Client: The target is acylphosphatase from Leptospiraceae: MDSASPQISSLRIVVHGRVQGVGFRQFTAGKARQYRIRGQVRNMPDGTVECIALADEATMKRFLADLQKGPLFSRVDRVITEKIQATEVPDFRIVY

The starting nanobody, numbered sequentially along its chain, is: EVQLVESGGGLVQAGGSLRLSCVASGITISGNDMAWYRQPPGNERDWVATIHKRLIAYADSVKGRFTVSRDNAKNTLYLQMNSLEPEDTATYYCWDRENDIWGQGTLVTVSS

Structure prediction before any mutation:
């Protein structure tokens, strides 16, 4: 077993529900900055919120749990994740 | 008038390479959040890659084989596809995610 440094995971996360117009992107960015997660979050034309996140597996698990809860006035129906490969970026941004 | 037009598709043997182009007109795509999607015959449209500024992300199924780039002077987004496999057979679409504009697609067929 390799017990070296945690490996960085990259996920594309798509959140379904009442998730636009309820501060979801700001909530996501706040959590990402708290955890020092890199990536971006944006609203999608189909009403979902897409987040691309780079973090170690333990941090990612906590982040996903927060996204499942969402901010006040949201209703998260489903969180779909997809393993991806992504370039390193310096921060986490909201994309409009 | 505002269009994305994909080209570069065709028939290729497994292991081969193709470069797809997505030329924008009526808008400038420099710096835009752009994506490539593909739709295999009889299936749903699948995300392939996204490029937004320094962020470039790929579906795990194409990692190491596909490379997204753009040429701002030509207002063009590219998808370099290497080591093509039969499961890469699909119609490939580019998408300007900021303006919600899709191209018409270009067909890639990979034969074994």
């Amino acid at each position: 077993m390799d017990s070296a440094s945690p490996q960085i995971s990259s996920l594309r996360i798509v959140v379904h529900g009442r998730v636009q117009g309820v501060g979801f992107r700001q909530f996501t960015a706040g959590k990402a900055r708290q955890y020092r997660i890199r990536g971006q979050v944006r609203n999608m034309p189909d009403g979902t919120v897409e987040c691309i996140a780079l973090a170690d597996e333990a941090t990612m698990k906590r982040f996903l749990a927060d996204l499942q809860k969402g901010p006040l006035f949201s209703r998260v129906d489903r969180v779909i994740t997809e393993k991806i490969q992504a370039t390193e970026v310096p921060d986490f941004r909201i994309v409009y | 008038e505002v269009q994305l037009v994909e080209s570069g598709g065709g028939l290729v043997q497994a292991g081969g390479s193709l470069r797809l182009s997505c030329v924008a007109s009526g808008i400038t795509i420099s710096g835009n959040d752009m994506a490539w999607y593909r739709q295999p015959p009889g299936n749903e449209r699948d995300w392939v890659a996204t490029i937004h500024k320094r962020l470039i992300a790929y579906a795990d199924s194409v990692k190491g084989r596909f490379t997204v780039s753009r040429d701002n002077a030509k207002n063009t987004l590219y998808l370099q596809m290497n080591s093509l496999e039969p499961e890469d057979t699909a119609t490939y679409y580019c998408w300007d995610r900021e303006n919600d504009i899709w191209g018409q697609g270009t067909l890639v067929t990979v034969s074994s």

Consultant: All structures and binding effects here are computed rather than measured, so they may be mistaken.

Client: Does Lys53→Arg weaken or strengthen the binder's grip on the target?

Consultant: It is predicted to strengthen it. The contacts don't explain why: either side chain at this CDR2 position puts a positive charge near the target's Arg93, and the binder's Asp100 loses its packing against target Pro45. This mutant becomes the parent, the design that the next substitution builds on.

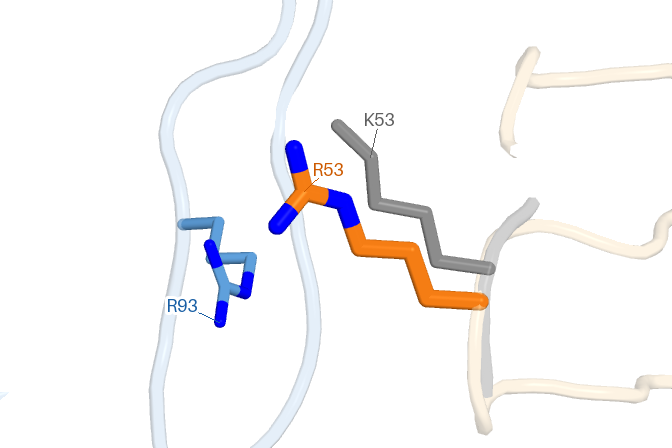
Lys53→Arg near target Arg93, with the old side chain in gray, the new one in orange and target residues in blue. Each close-up shows one of several predicted models, with close polar atoms joined by dashes; the text follows the consensus of the predictions, so the two can differ.

Client: With Tyr58→Arg, does the binder become less sticky?

Consultant: No, it is predicted to become stickier. This CDR2 residue keeps its backbone-to-backbone hydrogen bond with target Gln85, a bond that needs no particular side chain. Nearby, the binder's Asp60 gains a hydrogen bond to Gln85, so the benefit may be indirect. Arg58 is carried forward.

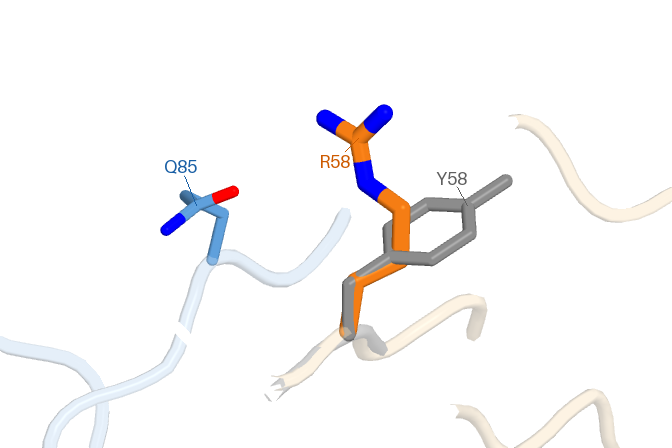
Tyr58→Arg beside target Gln85.

Client: Would you expect Ile56→Thr to destabilise the complex?

Consultant: Yes, the modelled complex is less stable. Ile56, in CDR2, hydrogen-bonds to target Thr87 through its backbone and also packs against it. Threonine preserves the bonds but loses the packing, probably because it is too small to reach. The parent keeps Ile56.

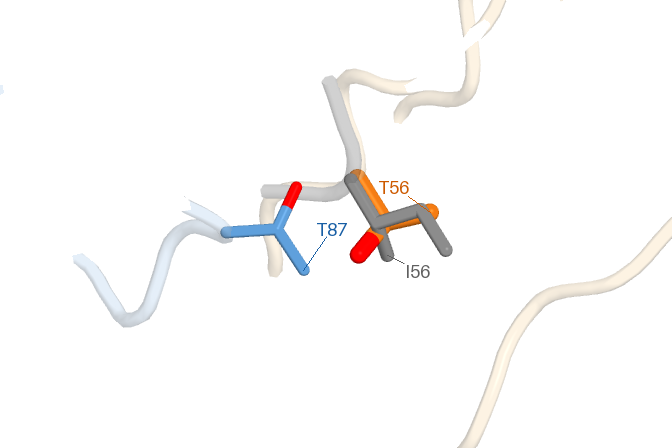
Ile56→Thr beside target Thr87.

Client: What outcome would you anticipate from Asp33→Gln?

Consultant: A steep decline in predicted binding, with no reliable placement of the binder on the target. Asp33, in CDR1, makes a salt bridge with target Arg42 and a hydrogen bond to target Gln40. Glutamine is longer and neutral, so it cannot supply the charge pairing that seems to anchor this loop. Asp33 stays.

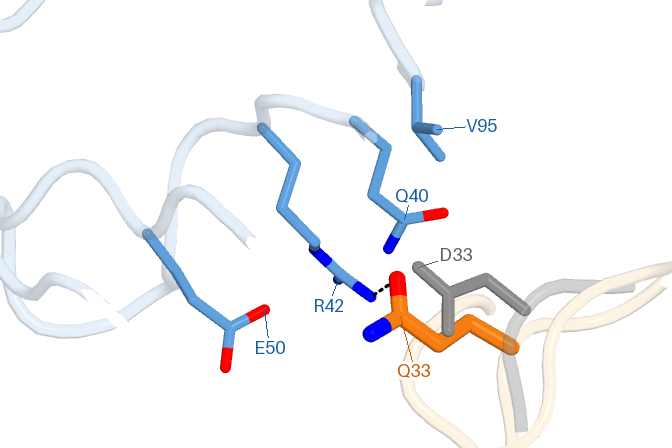
Asp33→Gln with target Gln40, Arg42, Glu50 and Val95.

Client: Evaluate the effect of Ile56→His + Arg97→Lys on affinity.

Consultant: Computed affinity increases. His56 retains the backbone bonds and packing that isoleucine has with target Thr87. In CDR3, Lys97 keeps the salt bridge to target Glu50 and the packing on target Arg42. It gives up a backbone hydrogen bond to Arg42, but also sheds the close approach of two positive charges there. The binder's Asp33 now packs on Arg42 too, though it sits nearer the negative Glu50. Reduced repulsion at position 97 may help, but neither substitution can be credited alone. Both enter the parent.

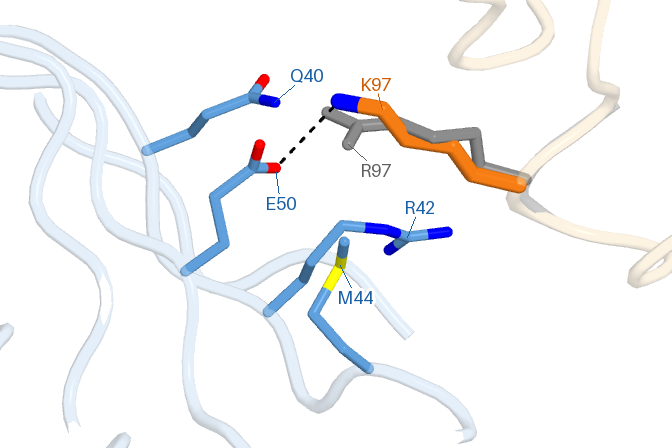
Arg97→Lys with target Gln40, Arg42, Met44 and Glu50.

Client: Give me a call on Leu55→Ile: keep, cut or indifferent?

Consultant: Cut; predicted binding worsens sharply. Leu55, in CDR2, nestles against target Gln40, Ile52 and Val89. Isoleucine touches all three plus Gly39, and the binder's Arg54 finds new partners, including target Asp91. However, the binder's Asp33 and His52 both lose their hydrogen bonds to Gln40, and its Thr50 leaves target Ile52. Branching closer to the backbone probably shifts the loop.

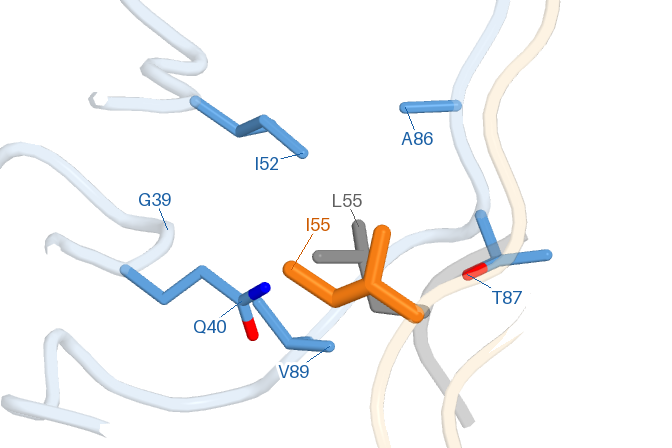
Leu55→Ile among target Gly39, Gln40, Ile52 and Val89.

Client: Does His56→Arg loosen or tighten the grip?

Consultant: Neither; the predicted grip is essentially unchanged. Arginine reproduces the backbone bonds and packing with target Thr87. Since isoleucine and histidine also pack there and threonine does not, enough bulk seems to matter more than charge. The parent retains His56.

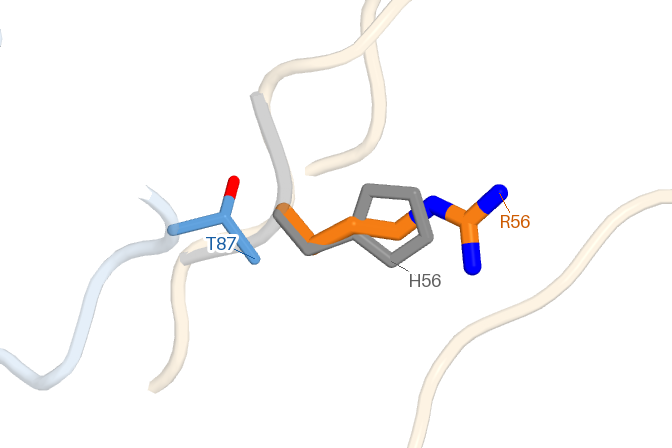
His56→Arg beside target Thr87.

Client: Is the His52→Thr + Arg54→Tyr mutant less sticky?

Consultant: Yes, far less sticky in the prediction. Both positions lie in CDR2. Thr52 still hydrogen-bonds to target Gln40 but lacks histidine's packing on target Val95. Tyr54 gives up arginine's backbone bond to target Thr87, spreads over target Val89, Pro90, Asp91 and Arg93, and hydrogen-bonds to Asp91. Meanwhile, the binder's Asp33 loses Gln40 and its Thr50 loses target Ile52. The new loop contacts apparently cannot repay those losses, though either substitution could be responsible. Neither is kept.

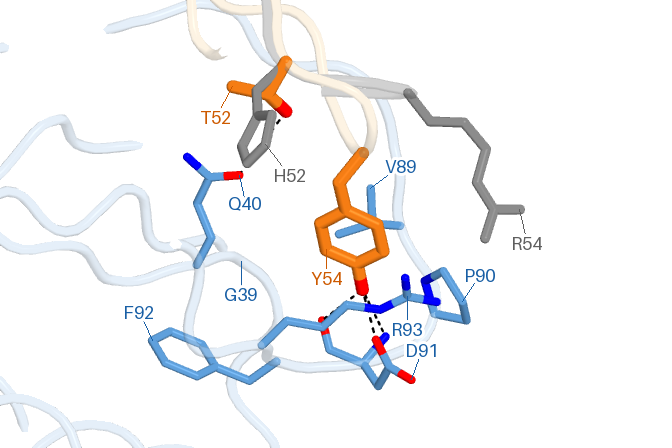
His52→Thr + Arg54→Tyr near target Gln40 and Val89 through Arg93, with the old binder laid onto the new pose.

Client: Would Arg54→Ser destabilise the complex?

Consultant: No, computed stability stays about the same. Serine loses the packing on target Pro90 but preserves the backbone hydrogen bond to target Thr87. That suggests the long, charged side chain adds little, and the backbone's position counts for more. With no clear gain, Arg54 remains.

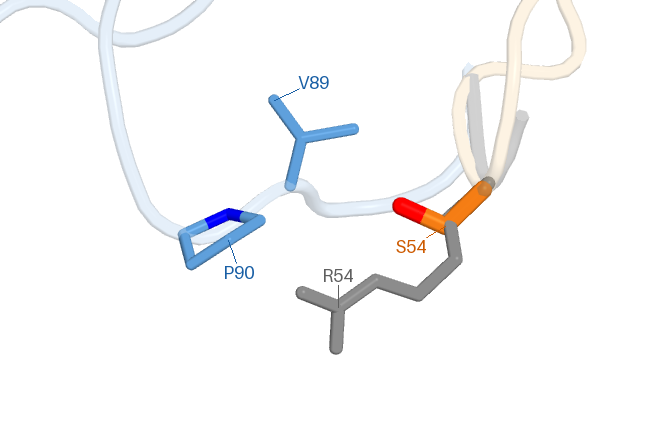
Arg54→Ser near target Val89 and Pro90.

Client: What would you anticipate from Ala57→Thr + Lys97→Leu?

Consultant: A large drop in predicted binding. In CDR2, Ala57 touches only target Ala86, whereas threonine also presses on target Ile52 and Ile84. Leu97 packs on target Arg42 and Met44 but cannot make lysine's salt bridge to Glu50. Again the binder's Asp33 loses target Gln40 and its Thr50 loses target Ile52. Crowding at 57 and the missing charge at 97 are both plausible causes, and this mutant cannot separate them. The parent stands.

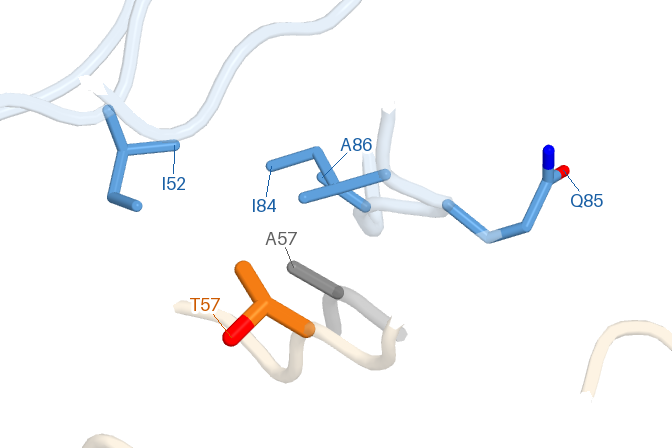
Ala57→Thr with target Ile52, Ile84, Gln85 and Ala86.

Client: How does Arg54→Trp affect affinity?

Consultant: Modelled affinity decreases greatly. Tryptophan hydrogen-bonds to the backbone of target Gly39 and packs on target Gln40, Val89, Pro90, Asp91 and Arg93. Yet the backbone bond to target Thr87 disappears, as do the bonds from the binder's Asp33 and His52 to Gln40. As tyrosine may do, the big ring seems to win its own contacts by pulling the binder out of position. It is dropped.

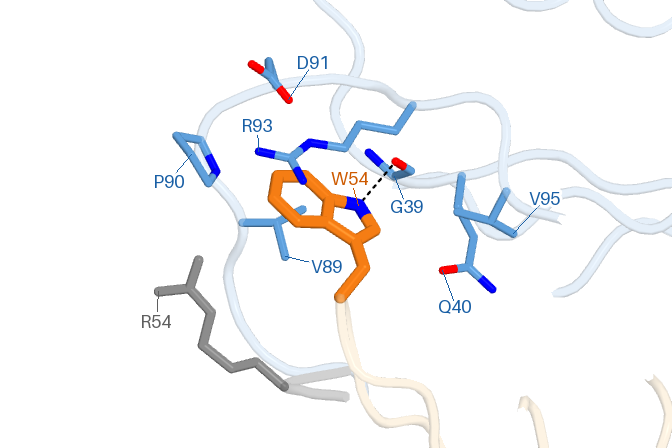
Arg54→Trp near target Gly39, Gln40, Val89, Pro90, Asp91 and Arg93, with the old binder laid onto the new pose.

Client: Keep, cut or indifferent on Ala59→Asn?

Consultant: Cut; predicted binding worsens. Ala59, at the end of CDR2, only grazes target Glu82 and Lys83. Asparagine gains a hydrogen bond to Glu82, but the binder's framework Trp47 stops packing on that residue. The links from binder Asp33 to target Gln40 and from binder Thr50 to target Ile52 also go. One new polar bond seems a poor trade for the established fit.

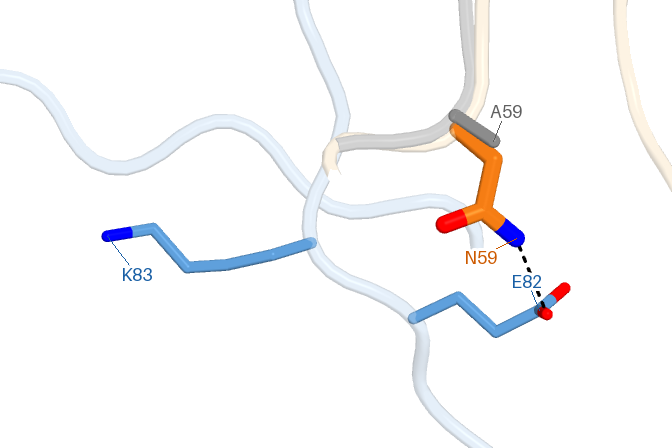
Ala59→Asn beside target Glu82 and Lys83.

Client: Does His52→Ser strengthen or weaken the hold on the target?

Consultant: It is predicted to weaken it greatly. Histidine hydrogen-bonds to target Gln40 and packs on target Val95, while the short serine just brushes Gln40. The binder's Asp33 loses its Gln40 bond too, and its Arg54 shifts toward target Gly39 and Asp91. The ring probably braces this whole patch, so His52 stays.

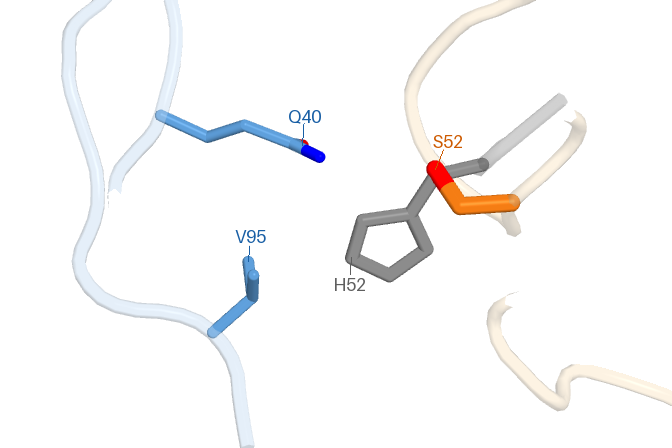
His52→Ser with target Gln40 and Val95.

Client: Does Asp100→Glu make the binder less sticky?

Consultant: Yes, less sticky by the prediction. In the current parent, Asp100 in CDR3 rests against target Pro45, but glutamate finds no lasting contact. The binder's Tyr37 also loses its hydrogen bond to target Arg12, and its His52 leaves target Val95, although its Asp33 and Trp95 gain some packing. With the charge unchanged, the extra length is the likely problem. Asp100 is retained.

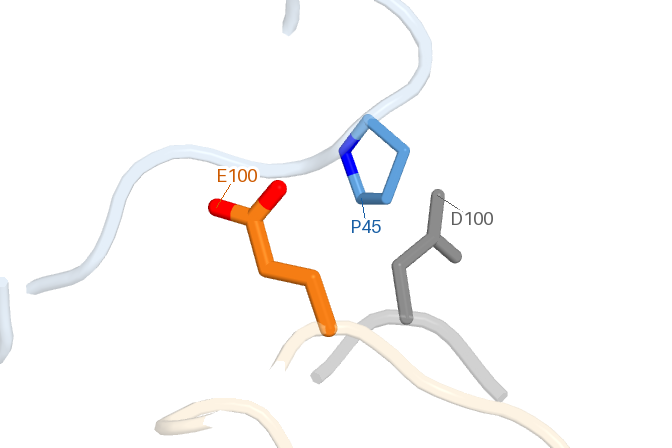
Asp100→Glu near target Pro45.

Client: Do you expect Asp33→Tyr to destabilise the complex?

Consultant: Yes, severely; the prediction yields no trustworthy bound arrangement. The parent's aspartate bonds to target Gln40, and both packs and forms a salt bridge with target Arg42. Tyrosine would remove the negative charge near target Glu50, but also the salt bridge, while adding bulk. Together with the glutamine result, this suggests a need for a short, acidic side chain. The parent is unchanged.

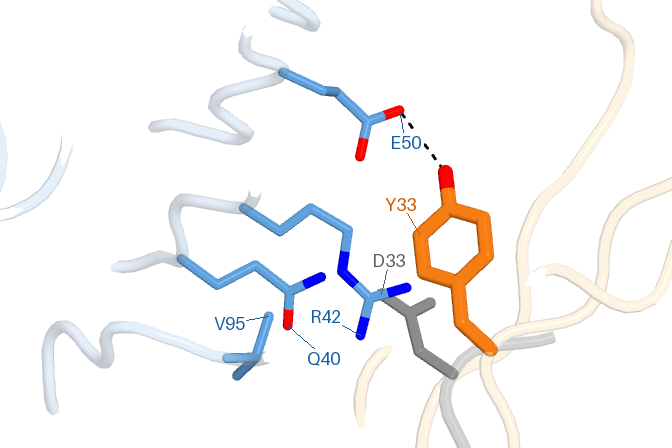
Asp33→Tyr with target Gln40, Arg42, Glu50 and Val95.

Client: What would Ala57→Pro do to binding?

Consultant: I anticipate a large decline, as the modelled binder has no dependable position on the target. Ala57 packs on target Ala86, between binder residues 56 and 58, whose backbones pair with target Thr87 and Gln85. Proline restricts backbone geometry and lacks an amide hydrogen, so it probably distorts that strand-like stretch. It is not adopted.

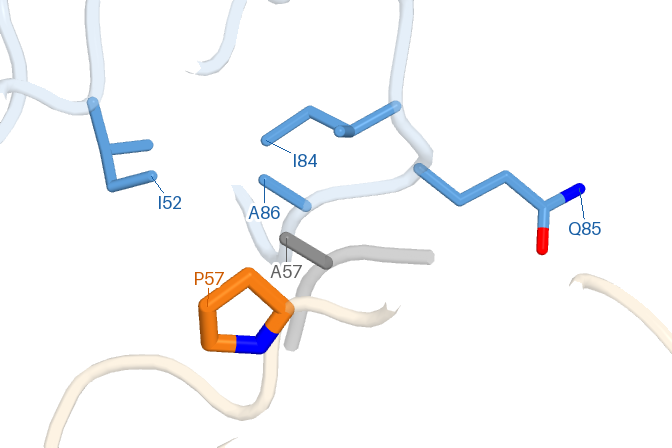
Ala57→Pro with target Ile52, Ile84, Gln85 and Ala86.

Client: Evaluate Ala57→Phe for its effect on affinity.

Consultant: Predicted affinity falls steeply, again without a credible docked structure. Alanine's methyl group sits against target Ala86, with target Ile52 and Ile84 close by. Those neighbours are hydrophobic, but there is probably no room for a ring, which would also fit the suspected crowding by threonine. Ala57 stays.

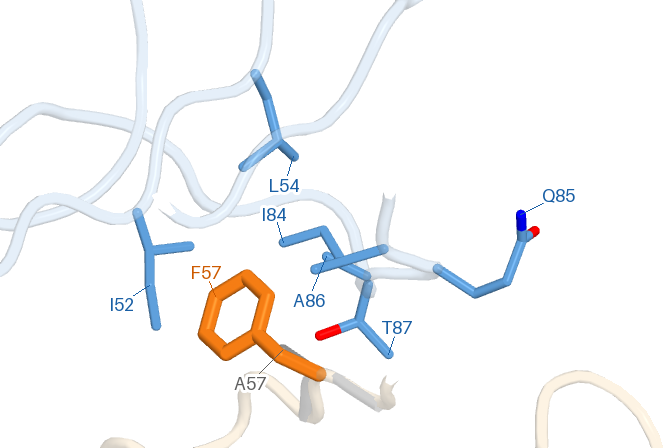
Ala57→Phe laid onto the parent's pose, near target Ile52, Ile84, Ala86 and Thr87.

Client: And your call on His52→Ala?

Consultant: Cut; computed binding is much worse. Alanine makes no persistent target contact, forfeiting both the bond to Gln40 and the packing on Val95. The binder's Asp33 and Thr50 lose target Gln40 and Ile52 respectively, and its Arg54 drifts toward target Gly39 and Asp91. This echoes serine and supports the idea that histidine's reach holds the patch together.

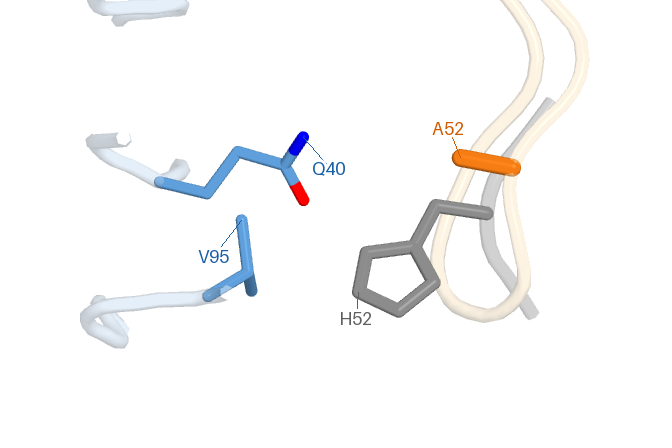
His52→Ala with target Gln40 and Val95.

Client: Which design comes out best overall?

Consultant: The one carrying Lys53→Arg + Ile56→His + Tyr58→Arg + Arg97→Lys. It is predicted to bind far better than the starting nanobody, and its interface is modelled with confidence.

Its sequence is: EVQLVESGGGLVQAGGSLRLSCVASGITISGNDMAWYRQPPGNERDWVATIHRRLHARADSVKGRFTVSRDNAKNTLYLQMNSLEPEDTATYYCWDKENDIWGQGTLVTVSS

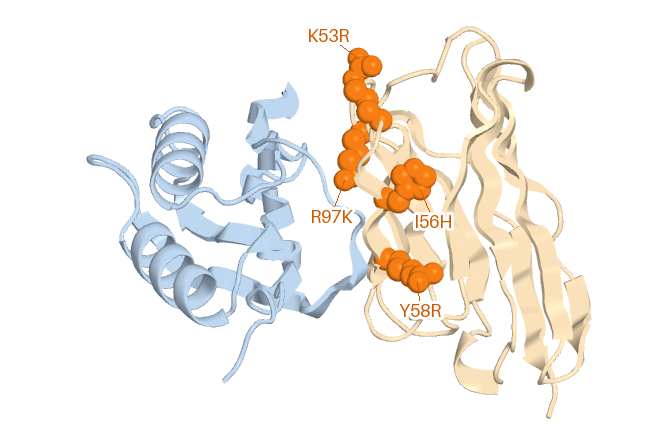
The whole final complex, with the target in pale blue, the binder in pale orange and the side chains that differ from the start as orange spheres.

Client: What does this target want from a binder?

Consultant: The predictions favor a precise fit around target Gln40 and Arg42. That means a short acid at binder position 33, histidine at 52 to reach both Gln40 and target Val95, and leucine at 55 against target Gln40, Ile52 and Val89. At 97, they favor lysine paired with target Glu50, though that substitution is never assessed alone.

They also favor CDR2 lying along target Lys83 to Thr87, held by backbone hydrogen bonds. Alanine suits binder positions 57 and 59, while 56 needs enough bulk to pack on Thr87, and 54 accepts arginine or serine. Arginine is preferred at 53 and 58, without a clear side-chain contact to explain it. Around the edges, the best design keeps binder Tyr37 and Trp47 on target Arg12, and binder Trp95 and Asp100 on target Pro45.

The predictions argue against large neutral residues at 33, small ones at 52, aromatic rings at 54 or 57, isoleucine at 55, proline at 57 and a longer acid at 100. Above all, they disfavor extra contacts that come at the cost of the existing fit: every mutant modelled as losing both the bond from binder Asp33 to target Gln40 and the packing of binder Thr50 on target Ile52 fares worse, whatever it gains elsewhere.